# Designing an antibody Fv against an acyl carrier protein

The target is an acyl carrier protein from Actinomycetes.

Target sequence: MSTIEERVRKTVAEQLGVDPGVVTNEASFSGDLGADSLGVVELVLAIEDEFGIRLPEVRAREITTVQEAVDCLTALG

Starting design, numbered sequentially along each chain: VH: EVQLVESGGGVVQPGGSLRLSCAVSGFTSSRDVIHWVRQAPGKGLDWVSLIKLKNDKIYYADSVKGRFTISRDSSKNSLYLQMNSLRTEDTALYYCAKNNTGGKSSSDYRMAIWGQGTMVTVSS VL: DIQMTQSPSSLSASVGDRVTITCRASQSIYAYLNWYQQKPGKAPKLLIYVASYLQSGVPSRFSGSGSGTDFTLTISSLQPEDFATYYCQQFVYPPSTFGPGTKVDIK

All structures and binding effects described here are inferred by computation rather than observed.

## CDR-H3 and the VL loops

The first variant combines S to A at VH position 107 with three VL edits: Y to P at position 30, Y to A at position 32 and V to I at position 92. Together they are predicted to disfavor binding. Neither this variant nor the starting design can be placed reliably on the target, so contacts offer no explanation.

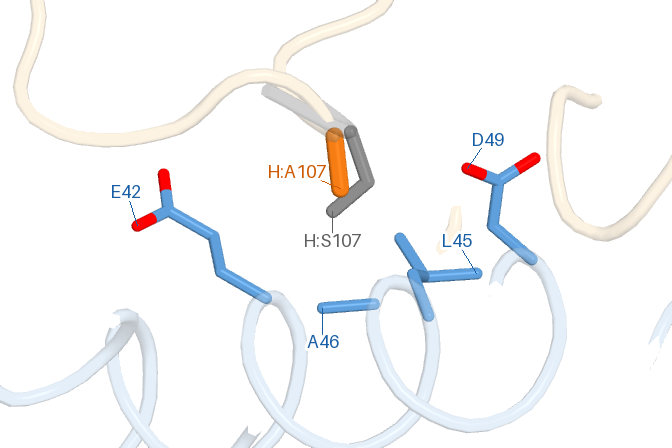
S to A at VH position 107, with the old side chain gray, the new one orange and target E42, L45, A46 and D49 blue. Each close-up shows one of several predicted models, with close polar atoms joined by dashes; the description keeps to bonds found in a majority of the models.

The next variant changes S to Y at position 105 and S to L at position 107 in VH, with V to I at position 50 and Y to K at position 53 in VL. Modelled binding worsens. The placement is again too uncertain to interpret, and the starting design remains the running best.

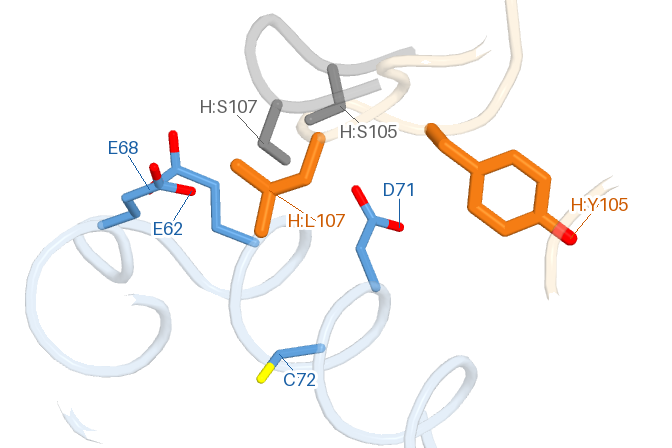
S to Y at VH position 105 and S to L at VH position 107 with target E62, E68, D71 and C72, the old binder overlaid on the new pose.

With V to Y at VL position 92 alone, predicted binding is essentially unchanged. The tyrosine rests against target R54, but this contact brings no clear advantage, and the edit is set aside.

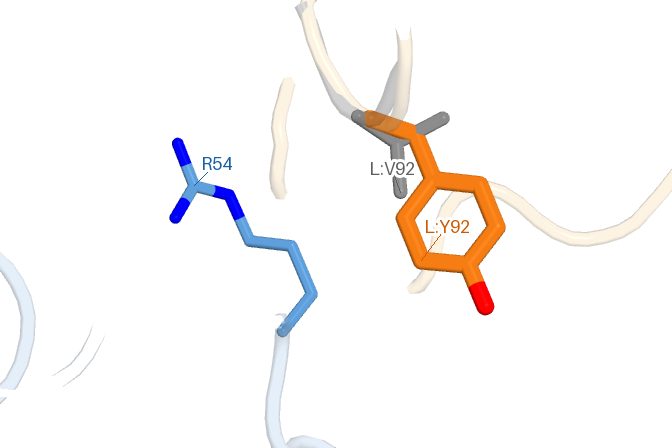
V to Y at VL position 92 with target R54, the old binder overlaid on the new pose.

Another variant joins N to D at VH position 100 to three VL edits: Y to W at position 30, Y to R at position 32 and V to Y at position 92. Against the target, it is predicted to perform better than the running best.

Where the starting design has no dependable placement, this one has a defined interface. The broad indole of VL W30 lies against target V41, V44, E57, A60 and R61. VL R32 packs against target L45 and forms a salt bridge with E48, although it also approaches the positive R54. Arginine plausibly suits this spot because its long stem can cover a hydrophobic residue while its tip reaches an acidic one. VL Y92 meets target R54 through packing and a backbone hydrogen bond, and also bonds to the backbone of L55 and E57. VH D100 makes no persistent target contact. No single edit can take the credit, and all four are carried forward.

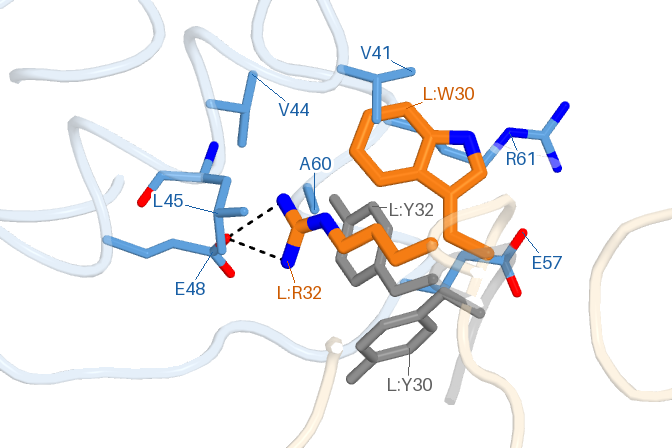
Y to R at VL position 32 and Y to W at VL position 30, with target V41, V44, L45, E48, E57, A60 and R61.

On this background come S to H at position 105 and D to N at position 108 in VH, with Y to S at position 53 and Y to Q at position 92 in VL. Their computed influence on binding is neutral. VH N108 removes a negative charge near target D49, but VH H105 loses the serine's hydrogen bond to target E42. VL S53 gives up the bond to target S37 and only grazes L38, while VL Q92 keeps the backbone bonds with target R54 and L55 but loses the tyrosine's other contacts. Gains and losses may cancel, and none of the edits is kept.

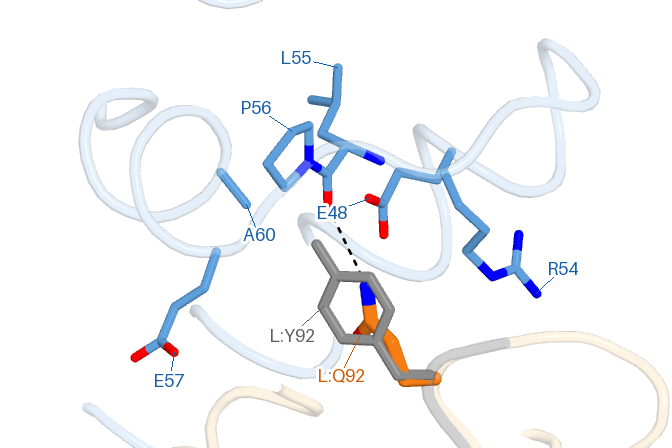
Y to Q at VL position 92, with target E48, R54, L55, P56, E57 and A60.

## CDR-L2 and its neighbors on the target helices

The following variant has S to D at VH position 106 and, in VL, W to Y at position 30, V to K at position 50 and F to L at position 91. Predicted binding worsens sharply, and the binder loses its defined placement. In the running best, VH S106 has a backbone hydrogen bond with target Q15, while VL W30, V50 and F91 together cover target L38, V41, V44 and L45. Smaller side chains and a new charge probably suit this hydrophobic patch poorly, though their effects cannot be separated.

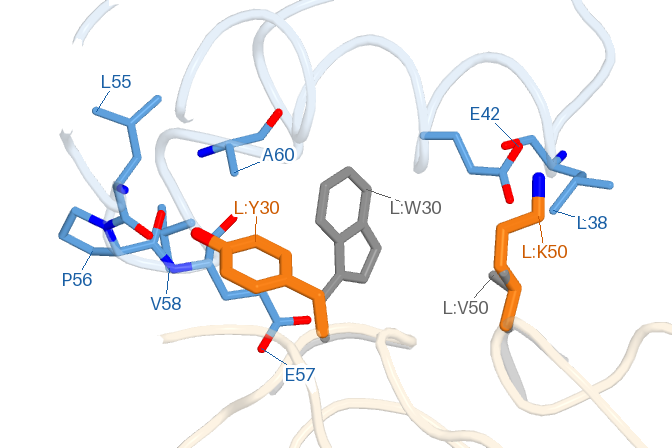
W to Y at VL position 30 and V to K at VL position 50, overlaid on the earlier pose, with target residues including L38, E42, E57 and A60.

For Y to I at VL position 53 alone, modelled binding is much weaker than in the running best. The tyrosine hydrogen-bonds to target S37 and leans on L38, whereas isoleucine yields no reliable complex. The missing bond cannot be the whole explanation, since serine also loses it in a variant that holds level. The branched, wholly nonpolar isoleucine may fit poorly, or the edits accompanying serine may have compensated.

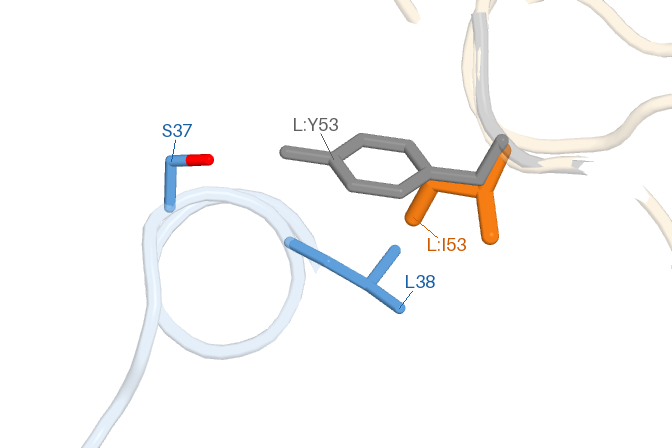
Y to I at VL position 53, overlaid on the earlier pose, with target S37 and L38.

The variant with S to Y at VL position 28 is expected to perform worse than the running best. The serine sits against target E57 and hydrogen-bonds to it. A bulky ring may not fit there, although the variant's placement is too uncertain to show this.

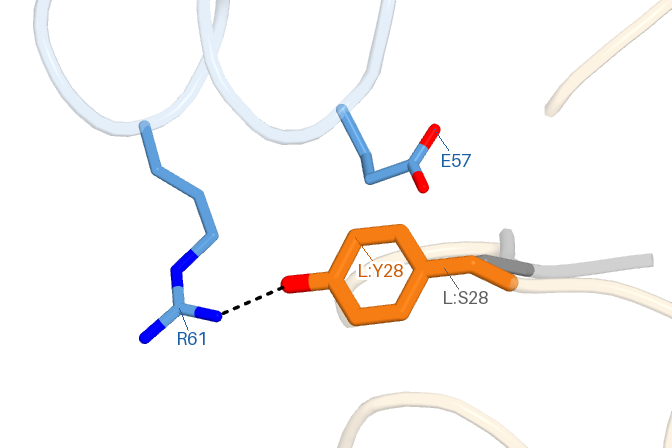
S to Y at VL position 28, with target E57 and R61.

Changing V to E at VL position 50 is predicted to disfavor binding strongly. The valine touches target L38 and V41, and with glutamate no trustworthy arrangement emerges. A carboxylate would probably have to shed water here without gaining a polar partner.

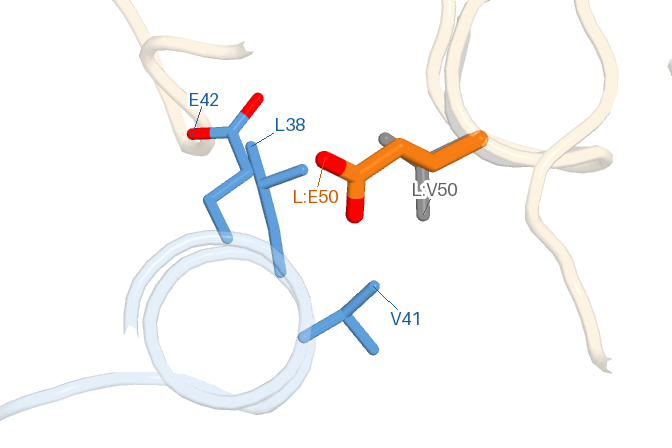
V to E at VL position 50, overlaid on the earlier pose, with target L38, V41 and E42.

Next, S to Q at position 106 and Y to R at position 109 in VH accompany R to L at position 32 and Y to I at position 53 in VL. Computed binding deteriorates greatly, and the complex is poorly defined. Leucine cannot reproduce the salt bridge from VL R32 to target E48, and replacing VH Y109 removes a residue that covers target L45 and bonds to R54. However, VL I53 is very damaging alone, so the other edits cannot be judged individually.

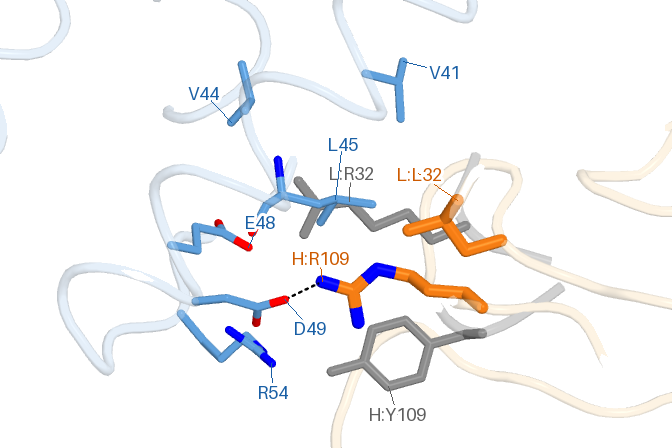
R to L at VL position 32 and Y to R at VH position 109, with target V41, V44, L45, E48, D49 and R54.

With V to R at VL position 50, predicted binding is far weaker than in the running best. No dependable contacts replace those of valine with target L38 and V41. Since both charges fare badly, this position appears to need a compact nonpolar side chain, despite the target's overall acidity.

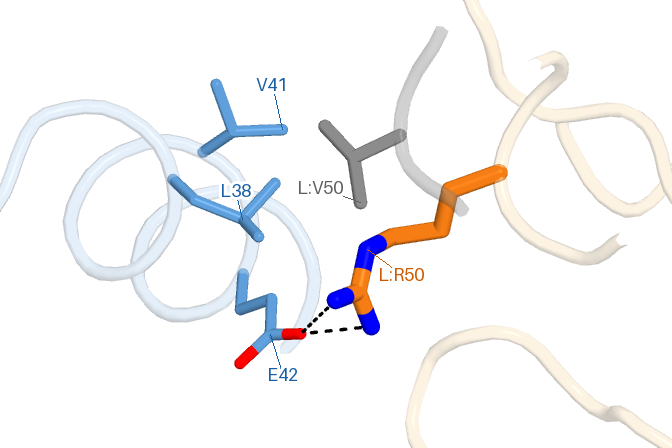
V to R at VL position 50, with target L38, V41 and E42.

## CDR-L3, CDR-L1 and the surrounding contacts

The variant with Y to F at VL position 92 is predicted to outperform the running best. Phenylalanine keeps the backbone hydrogen bond with target R54, but loses the packing there and the bonds to L55 and E57. CDR-H3 also shifts: VH S105 bonds to target Q15 instead of E42, VH S106 releases Q15, and VH S107 leaves E42 to touch target L45 and bond to D49. The local losses do not explain the gain, which may come from this rearrangement. The edit is kept.

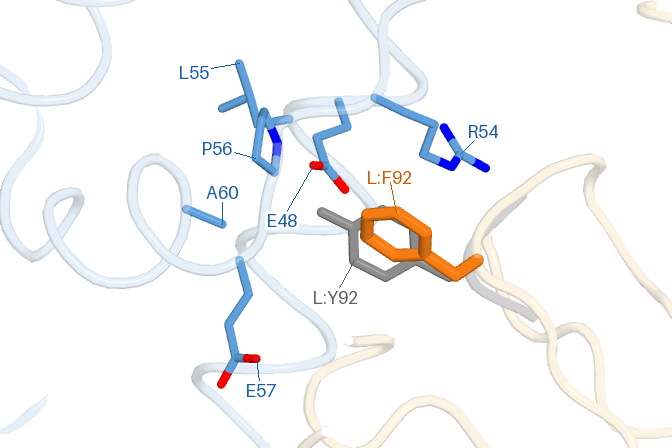
Y to F at VL position 92, with target E48, R54, L55, P56, E57 and A60.

Changing S to D at VL position 28 strongly disfavors modelled binding. The aspartate still lies against target E57, but the serine's hydrogen bond gives way to neighboring negative charges, which probably repel. Together with the tyrosine result, this suggests a preference for a small, uncharged side chain.

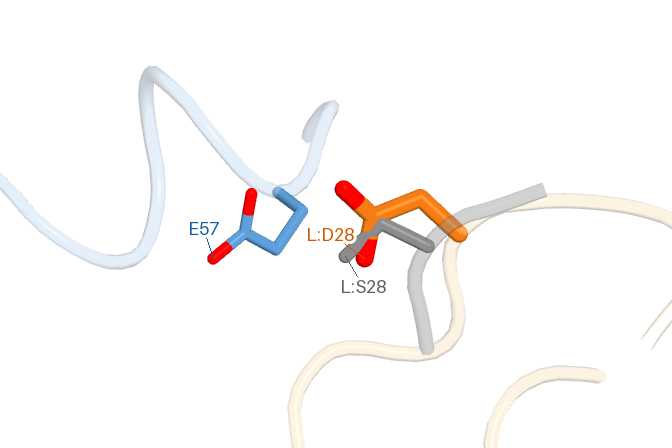
S to D at VL position 28, with target E57.

A further variant combines Y to W at VH position 109 with three VL edits: R to K at position 32, V to A at position 50 and Y to R at position 53. Predicted binding falls steeply, leaving no reliable placement. The replaced residues cover target L38, V41 and L45 and make polar contacts with E48, D49 and the L38 backbone. Most of the edits preserve chemical class, so side-chain shape may matter, but the new charge at VL position 53 could equally be responsible.

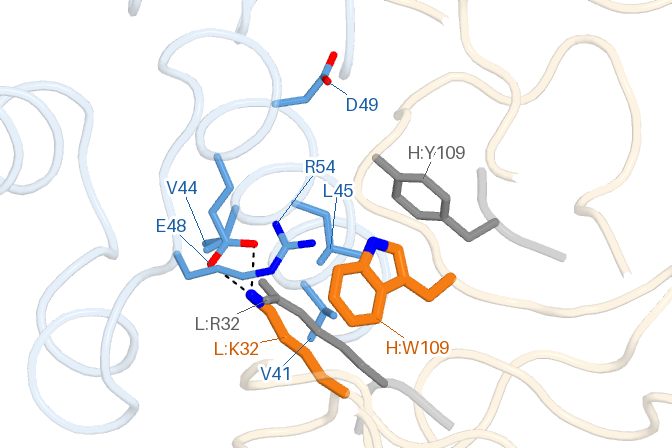
R to K at VL position 32 and Y to W at VH position 109, with target V41, V44, L45, E48, D49 and R54.

For A to L at VL position 31, computed binding improves relative to the running best. Alanine makes no lasting target contact, whereas leucine reaches target V41, plausibly extending the hydrophobic cover. VL W30 now touches target L45, and VL R32 bonds to that residue's backbone. In VH, S105 returns from target Q15 to E42, while VH K52 loses a salt bridge with target D49 and VH S107 leaves target L45. The edit is carried forward.

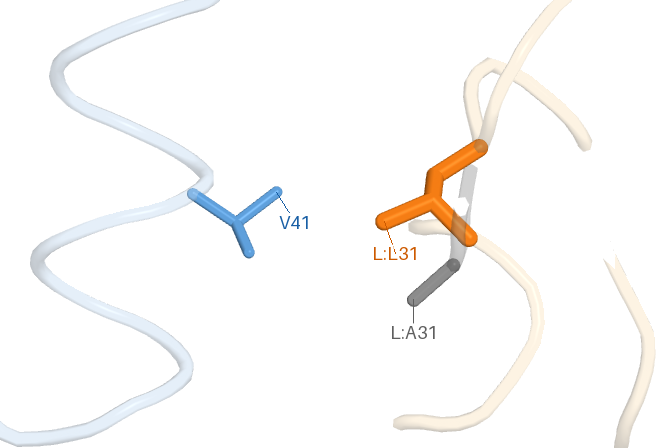
A to L at VL position 31, with target V41.

Another variant, confined to VL, changes W to Y at position 30, R to Y at position 32, F to D at position 92 and Y to F at position 93. It is expected to perform worse than the running best. VL Y30 touches target E57 and R61 but no longer covers V44, L45 or A60. VL Y32 retains only packing against target L45, forfeiting salt bridges with E48 and D49. VL D92 gains a salt bridge with target R54, while VL F93 moves from R54 to target G52. Elsewhere, the preceding VH contact changes reverse, and VL S67 loses its bond to target E57. The losses apparently outweigh the gains, though no edit is isolated.

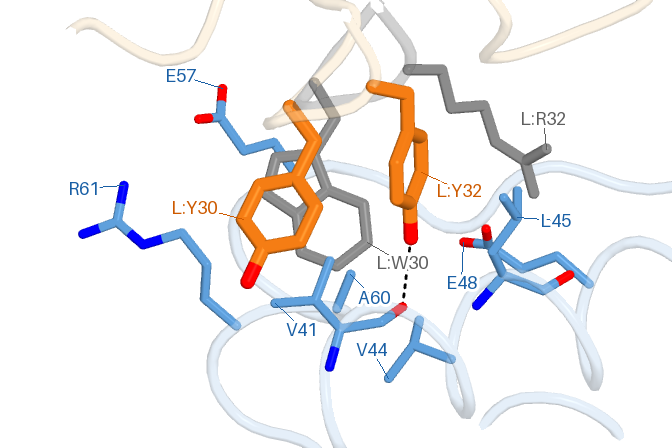
R to Y at VL position 32 and W to Y at VL position 30, with target V41, V44, L45, E48, E57, A60 and R61.

## The interface as a whole

The overall best design carries VH D100 and VL W30, L31, R32 and F92. It is predicted to bind far better than the starting design, and its interface is modelled with moderate confidence.

Final design: VH: EVQLVESGGGVVQPGGSLRLSCAVSGFTSSRDVIHWVRQAPGKGLDWVSLIKLKNDKIYYADSVKGRFTISRDSSKNSLYLQMNSLRTEDTALYYCAKNDTGGKSSSDYRMAIWGQGTMVTVSS VL: DIQMTQSPSSLSASVGDRVTITCRASQSIWLRLNWYQQKPGKAPKLLIYVASYLQSGVPSRFSGSGSGTDFTLTISSLQPEDFATYYCQQFFYPPSTFGPGTKVDIK

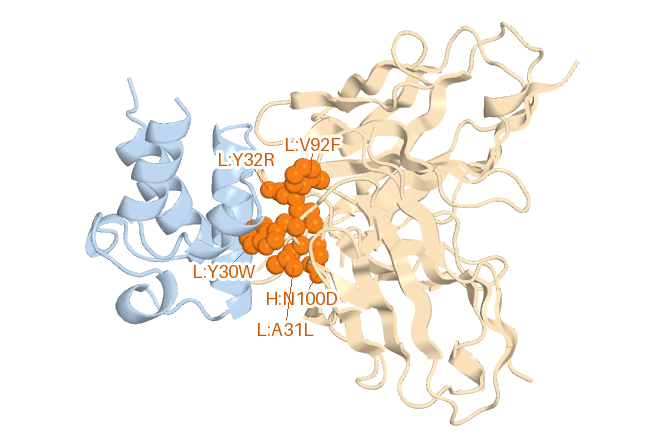
The final complex, with the target pale blue, the binder pale orange and side chains that differ from the start as orange spheres.

The predictions favor a binder that covers the target's hydrophobic helical face, mainly through VL. A large aromatic at VL position 30 spans target V44, L45, E57 and A60, and leucine at VL position 31 reaches target V41. Compact VL V50 and aromatic VL F91 meet target L45, while VL Y49 and Y53 cover target L38.

Polar contacts border this patch. VL R32 pairs with target E48 and D49, VL Y53 bonds to target S37, VL S67 to target E57 and R61, and VH S105 to target E42. Aromatics at VL positions 92 and 93 lie against target R54, with phenylalanine preferred to tyrosine at 92. Single edits support VL L31 and F92, whereas VL W30 and R32 are supported only in combination.

The predictions argue against either charge at VL position 50, isoleucine at VL position 53, and a bulky or acidic side chain at VL position 28.